# Designing a minibinder against Som1

The site on Som1, a mitochondrial export protein from leotiomyceta, posed a mixed chemical problem. Its strands and loops placed nonpolar side chains among charges and backbone polar groups, so a binder had to cover greasy surface while replacing the hydrogen bonds of displaced water.

Target: MAPLTAAFPPSKLEEQIQYLPNGRRRKQPVNLKECELKELVQYKCDLDGPKEDPKSKVQCEPILRLFRKCANGLTVETTSWEAESC

Starting 91-residue binder: QKSLSAIYDYHLDGLLAEYGEIEYPKPLDKNSPGYYMTHYGSFKKFSKKRFRRQVRIMVRALRKEGYKLSDEDIRQLKRFFKETLEQILNQ

Predicted structure:
């Protein structure tokens, strides 16, 4: 099963999550504000020198990603949505 | 030429799709205003074999792009890759 892939602004997230991957609207609405906030640390990794130089070292810095885990099992990334809602 | 971070992110997304019951996820786009991800249940159990395969594919892709990675560099990439996967699997 492939997810729907059209890009949309953060203000549309609350509406977009109401639909299942098959395009049908969920029978029980999801209230994203009531879902549990979860934090995820992802790393942005780059090299500190030329790629051909084996002395170059990988350096990674943390990037915080935010998710909401809802009672119905939905987990959705909300990093941009949280930033605009504040 | 693809950067190290672009190759890293691409292969991380591939691993997450394999464990998340999403066969064809879009790559994450941090500049996108949002995206949709659907979970139909818990993530599948972690498989060391599948994890090692994905790491091997990522390393091969980096070498194809001309990166000369030390053993320490490979260990660091594997460590951070696994840390992110474990956080997602424990959500």
């Amino acid at each position: 099963m492939a997810p729907l892939t059209a890009a949309f602004p953060p203000s549309k997230l609350e509406e977009q999550i109401q639909y299942l991957p098959n395009g049908r609207r969920r029978k029980q609405p999801v209230n994203l504000k009531e879902c549990e906030l979860k934090e995820l640390v992802q790393y942005k990794c780059d090299l500190d020198g030329p790629k051909e130089d084996p002395k170059s070292k990988v350096q990674c810095e943390p990037i915080l990603r935010l998710f909401r885990k809802c009672a119905n099992g939905l987990t959705v990334e909300t990093t941009s949505w949280e930033a605009e809602s504040c | 030429q693809k950067s190290l971070s672009a190759i890293y992110d691409y292969h991380l997304d591939g691993l997450l799709a394999e464990y998340g019951e999403i066969e064809y996820p879009k790559p994450l786009d941090k500049n996108s205003p949002g995206y949709y991800m659907t979970h139909y249940g818990s993530f599948k159990k972690f498989s060391k074999k599948r994890f090692r395969r994905q790491v091997r594919i990522m390393v091969r892709a980096l070498r194809k792009e001309g990166y000369k990675l030390s053993d320490e560099d490979i260990r660091q990439l594997k460590r951070f890759f696994k840390e992110t996967l474990e956080q997602i699997l424990n959500q």

All structures and binding outcomes here were computer predictions, not measurements. Each trial modified the best design so far, called the parent sequence. Substituted residues belong to the binder, and the residues they touched belong to the target.

## 1. E23I+G34Y+K68L

Glu23 had no stable partner, Gly34 grazed target Phe8, and Lys68 contacted Lys51 and Glu52. The variant was predicted to associate about as readily as the parent sequence and was dropped. The binder shifted, with Ile23 hydrogen-bonding to the Thr75 and Glu77 backbones and Tyr34 meeting Phe8 and Pro9. These added contacts left the tie unexplained.

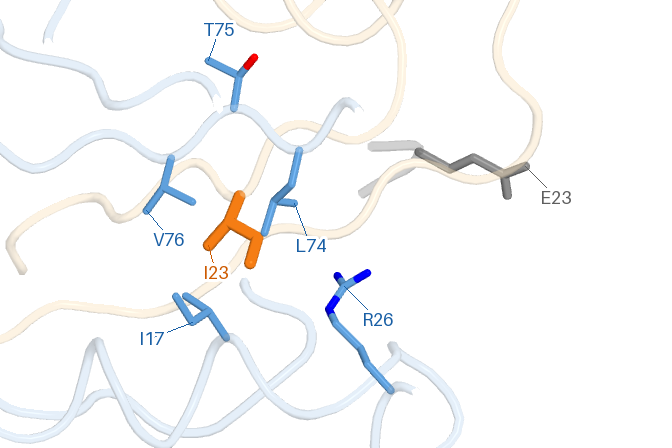
E23I near target Ile17, Leu74 and Thr75, with the old side chain overlaid in gray, the new one orange and target residues blue. Dashes in these pictures mark polar contacts in a single prediction; the text counts only contacts that most of the models share.

## 2. L12M+G34Y+D73N

Leu12 touched target Gln42, Gly34 grazed Phe8, and Asp73 hydrogen-bonded to the Val58 backbone. Introducing these substitutions raised predicted binding, and all were kept. In a shifted pose, Met12 retained Gln42, Tyr34 met Pro9, and Asn73 bonded to both the Ser56 and Val58 backbones. Unlike a carboxylate, an amide can donate hydrogen bonds, which may have helped, although no substitution was isolated.

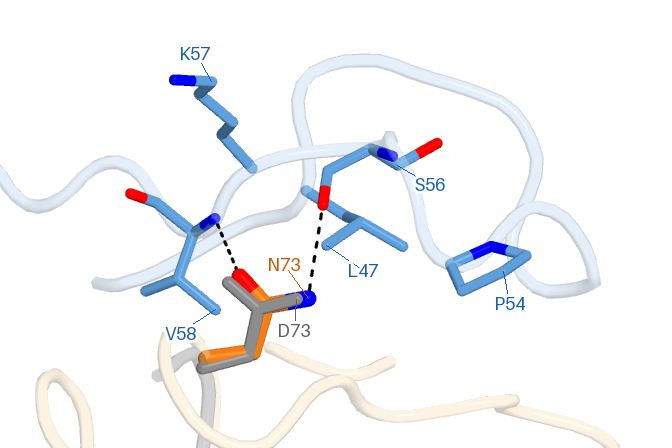
D73N near target Ser56 and Val58.

## 3. I22T+Y36L+N73L

Ile22 rested on target Phe67, Tyr36 brushed Ala7 and Phe8, and Asn73 bonded to Ser56 and Val58. Following these substitutions, the target was predicted to be bound worse. Thr22 lost contact, Leu36 met Thr5, and Leu73 kept only Val58 packing. Binder Glu21 also released target Lys69 and Thr75, so several losses may have combined.

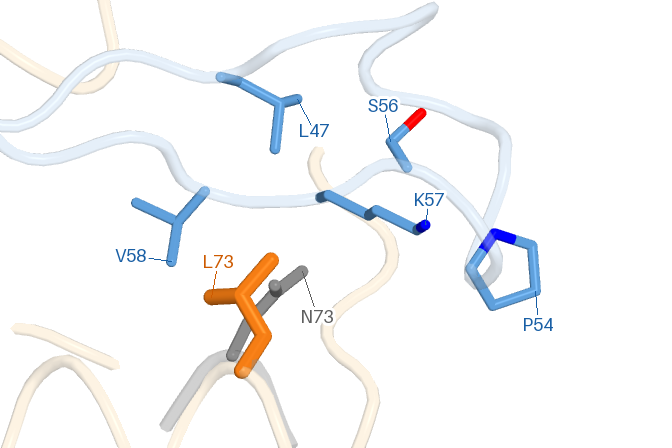
N73L near target Ser56 and Val58.

## 4. E23I+K68L+I88F

Glu23 lacked a partner, Lys68 contacted target Lys51 and Glu52, and Ile88 touched Leu40. These substitutions made the design bind better in the model and were kept. Ile23, a residue suited to strands, covered Ile17 and Leu74 and paired with the Thr75 and Glu77 backbones. Leu68 and Phe88 retained their partners, while binder Glu21 gained a salt bridge to target Arg26. Since E23I+K68L had featured in the earlier tie, Phe88 or the changed background plausibly mattered.

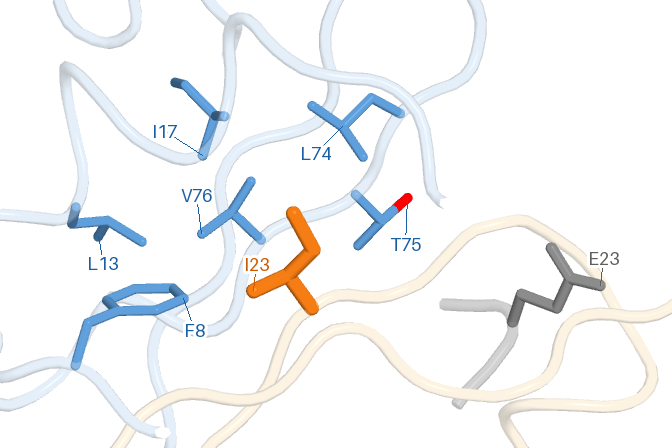
E23I overlaid near target Ile17, Leu74 and Thr75.

## 5. Y36F+Y40I+Q87R

Tyr36 touched target Thr5 and Ala7, Tyr40 grazed Pro21, and Gln87 engaged Leu40 and Val41. The modelled interface was plausibly less stable afterward. Phe36 moved to Phe8 and Leu13, Ile40 met Pro21, and Arg87 kept only Val41 packing. Binder Tyr35 lost its backbone bond to target Phe8, suggesting a disturbed loop.

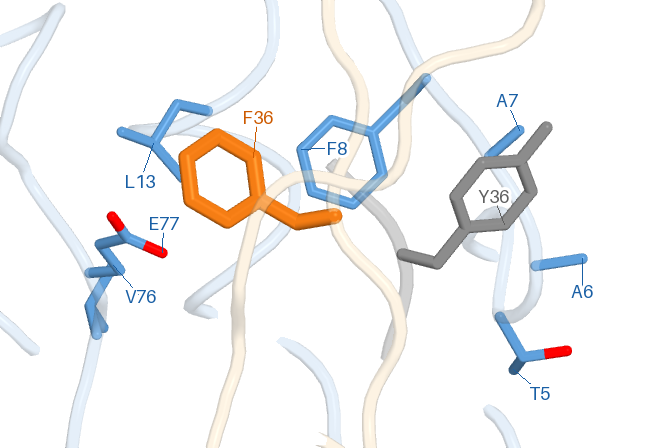
Y36F near target Thr5, Phe8 and Leu13.

## 6. E21D+F80W+Q87K

Glu21 paired with target Arg26, Phe80 covered Tyr43 and Cys60, and Gln87 bonded to Val41. Given these substitutions, the model expected diminished binding. Trp80 retained its partners, but the shorter Asp21 lost the salt bridge and Lys87 made little contact. Binder Glu83 and Thr84 also lost hydrogen bonds, suggesting that the third helix had loosened.

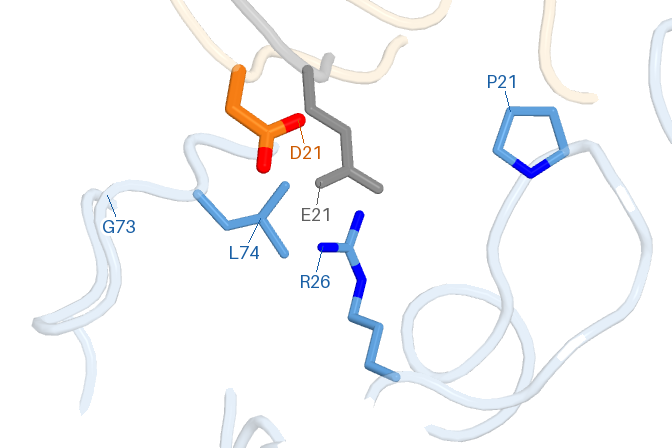
E21D near target Arg26 and Leu74.

## 7. L16D+F80Y+Q91Y

Leu16 brushed target Leu40, Phe80 covered Tyr43 and Cys60, and Gln91 contacted Lys38 and Glu39. The variant was predicted to associate less readily. Tyr80 added Cys45 and Tyr91 reached Phe67. Asp16 gained a salt bridge to target Arg65 as binder Asp13 lost its own, so the two acids may have competed.

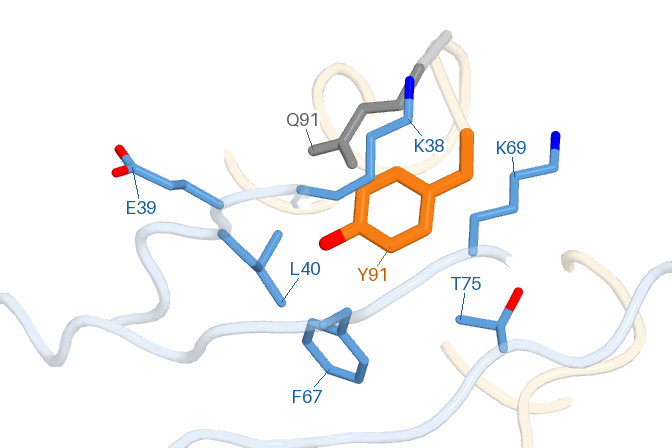
Q91Y near target Lys38, Phe67 and Lys69.

## 8. Y24H+Y35F+Y67D

Tyr24 grazed target Arg65 and Glu77, Tyr35 bonded to Phe8 and Glu77, and Tyr67 lay against Leu47 and Lys51. Introducing these substitutions lowered predicted binding sharply. His24 hydrogen-bonded to Arg65 and Glu77, but Phe35 lost Glu77 and Asp67 found no partner. Replacing a broad ring with a short acid probably uncovered Leu47, though the other substitutions could have contributed.

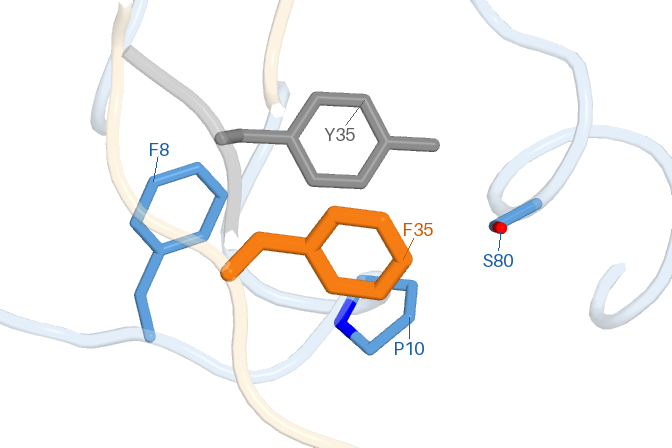
Y35F overlaid near target Phe8, Pro10 and Ser80.

## 9. L4F+Y8F+L68D

Leu4 touched target Cys45 and Leu47, Tyr8 touched Tyr43 and Cys45, and Leu68 contacted Lys51 and Glu52. Afterward, the target was predicted to be bound about as well, and the parent sequence stayed. Both phenylalanines covered Cys45. Asp68 kept the Lys51 bond, presumably because it required only backbone atoms.

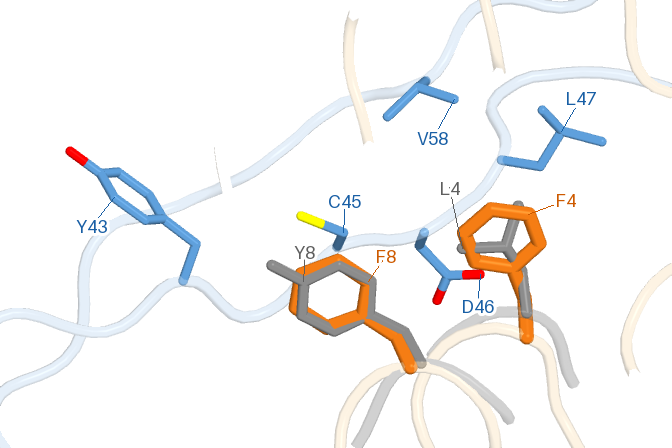
L4F+Y8F near target Tyr43, Cys45 and Leu47.

## 10. M12Q+D13Q+Y24K

Met12 touched target Gln42, Asp13 formed a salt bridge with Arg65, and Tyr24 brushed that arginine. These substitutions made the design bind far worse in the model. Gln12 retained Gln42, but the binder shifted, Gln13 lost the bridge, and Lys24 approached Arg65. Exchanging attraction for repulsion was a likely cause.

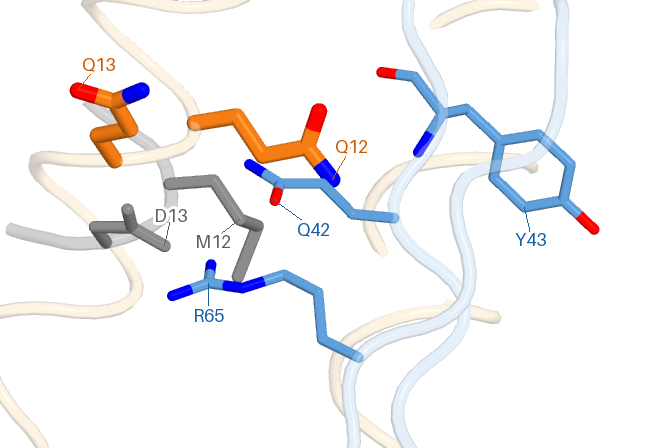
M12Q+D13Q near target Gln42 and Arg65.

## 11. E65H+N73S+F80Y

Glu65 bonded through its backbone to target Lys51, Asn73 bonded to Ser56 and Val58, and Phe80 covered Tyr43 and Cys60. The modelled interface was plausibly as stable as before, and nothing was adopted. His65 and Tyr80 preserved their contacts. Ser73 lost its hydrogen bonds, but binder Gln76 bonded to target Val58, perhaps compensating.

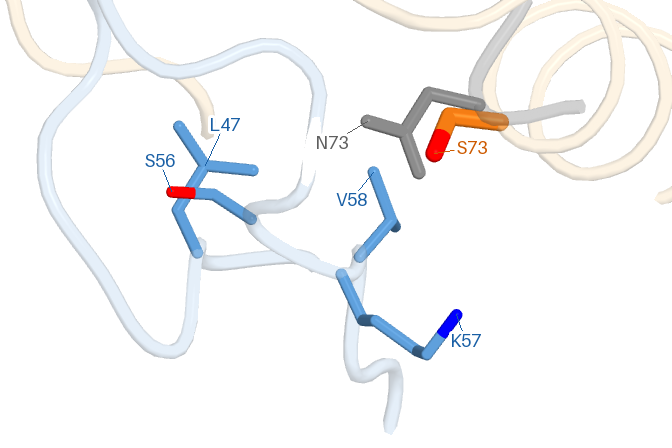
N73S near target Ser56 and Val58.

## 12. K26E+Y35E+Y40K

Lys26 had no lasting partner, Tyr35 engaged target Phe8, Pro10, Leu13 and Glu77, and Tyr40 grazed Pro21. Given these substitutions, the model expected improved binding, and all were kept. Glu26 hydrogen-bonded to Ser80, while Glu35 and Lys40 sat largely free. Binder Pro25 took over the backbone bond to target Phe8, and binder Tyr24 and Leu28 settled against target Arg65 and Ile63, respectively. This rearrangement, with a positive charge removed near Arg65, may have outweighed losing Tyr35.

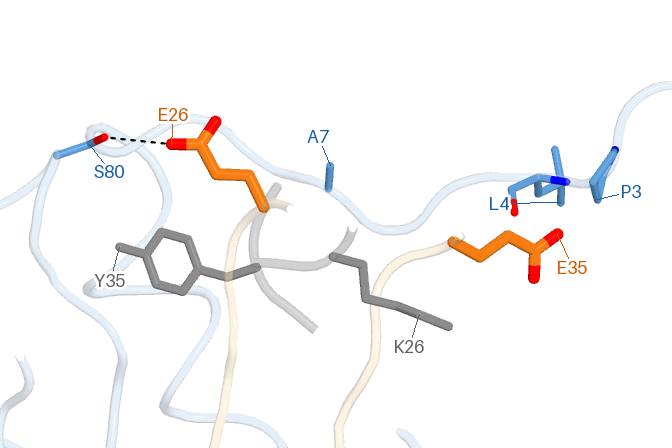
K26E+Y35E overlaid near target Leu4 and Ser80.

## 13. L4I+N73Q+Q87S

Leu4 touched target Cys45 and Leu47, Asn73 bonded to Ser56 and Val58, and Gln87 engaged Leu40 and Val41. The variant was predicted to associate about as readily and was dropped. Ile4 moved to Asp46, Gln73 kept the Ser56 bond, and Ser87 only skimmed Leu40, suggesting some tolerance at these helical positions.

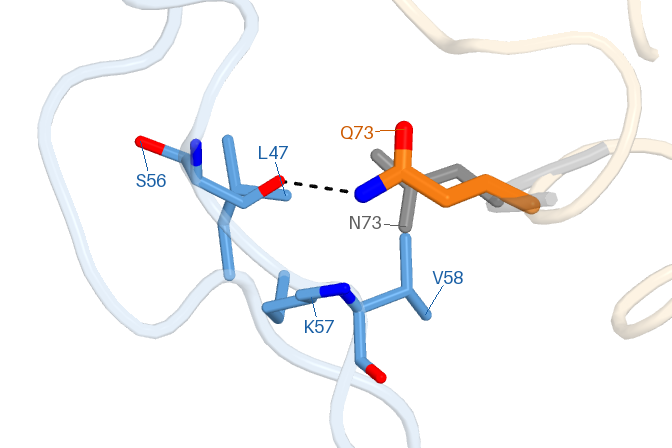
N73Q near target Ser56 and Val58.

## 14. I23V+P27H+E35H

Ile23 covered target Ile17 and Leu74, Pro27 brushed Ala7, and Glu35 brushed Leu4. Introducing these substitutions lowered predicted binding. The smaller Val23 kept its backbone pairing but leaned on Val76 instead, His27 was unengaged, and His35 met Ala7. Binder Pro25 left target Phe8 and Leu13, so poorer seating of this segment was a plausible cause.

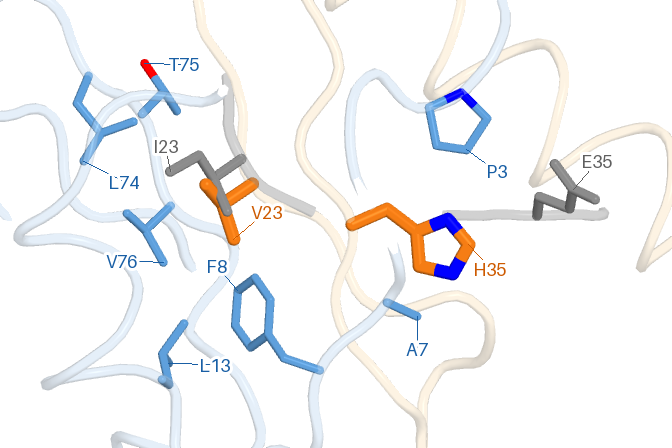
I23V+E35H near target Ala7, Leu74 and Val76.

## 15. L77M+E83M+Q91R

Leu77 touched target Cys45 and Val58, Glu83 hydrogen-bonded to Tyr43, and Gln91 contacted Lys38 and Glu39. Afterward, the target was predicted to be bound about as well, and the parent sequence stayed. Met77 retained Val58 and Arg91 retained Lys38. Met83 rested on Tyr43, perhaps trading a hydrogen bond for comparable nonpolar contact.

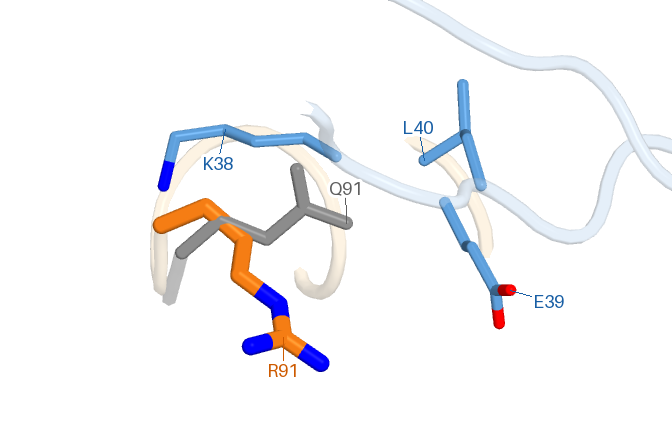
Q91R near target Lys38 and Glu39.

## 16. I23L+P25R+Y67R

Ile23 paired with target Thr75 and Glu77, Pro25 engaged Phe8, Leu13 and Glu77, and Tyr67 covered Leu47 and Lys51. These substitutions made the design bind far worse in the model. Leu23 lost the Glu77 bond, Arg25 faced Arg65, and Arg67 lost Leu47. Repulsion and lost packing probably acted together.

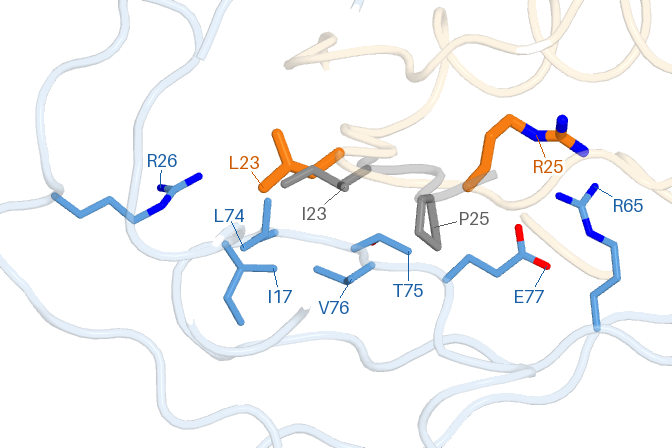
I23L+P25R near target Arg65, Leu74 and Glu77.

## 17. L4E+Y24L+Y67G

Leu4 and Tyr67 both touched target Leu47, while Tyr24 lay against Arg65, Phe67 and Glu77. Given these substitutions, the model expected greatly diminished binding. The binder could not be placed reliably, so its new contacts were unknown. Stripping nonpolar cover from Leu47 was one possible cause.

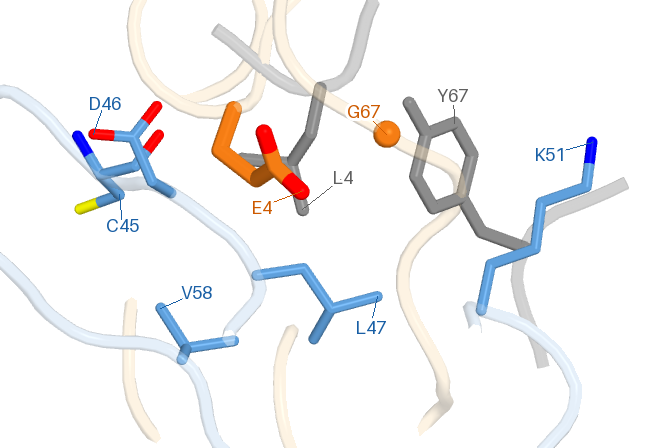
L4E+Y67G near target Cys45, Leu47 and Lys51.

## What the predictions favored

The best design came from trial 12 and was predicted to bind far better than the start. It carried L12M+E23I+K26E+G34Y+Y35E+Y40K+K68L+D73N+I88F.

Final binder: QKSLSAIYDYHMDGLLAEYGEIIYPEPLDKNSPYEYMTHKGSFKKFSKKRFRRQVRIMVRALRKEGYLLSDENIRQLKRFFKETLEQFLNQ

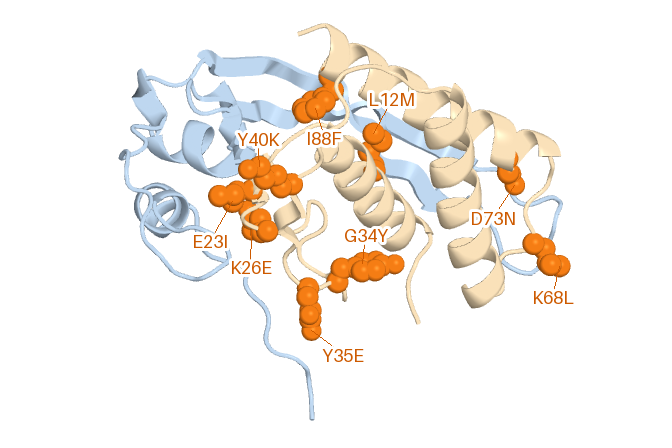
The final complex, with the target pale blue, the binder pale orange and substituted side chains as orange spheres.

Because substitutions came in groups, preferences at single positions remained inferences. The predictions favored a binder strand paired with target Thr75 and Glu77, with Ile23, Tyr24 and Pro25 supplying nonpolar surface. They also favored an aromatic Tyr67 over target Leu47, and hydrophobic binder residues at 4, 77, 80 and 88 along the target's strands. Acidic binder residues Asp13 and Glu21 suited target Arg65 and Arg26, respectively. Binder position 68, which bonded through its backbone, tolerated varied side chains, and position 73 accepted several neutral polar ones.

The predictions disfavored variants that placed positive charge near target Arg65 or at binder position 87, shortened binder Glu21 or Ile23, or removed the ring from binder position 67.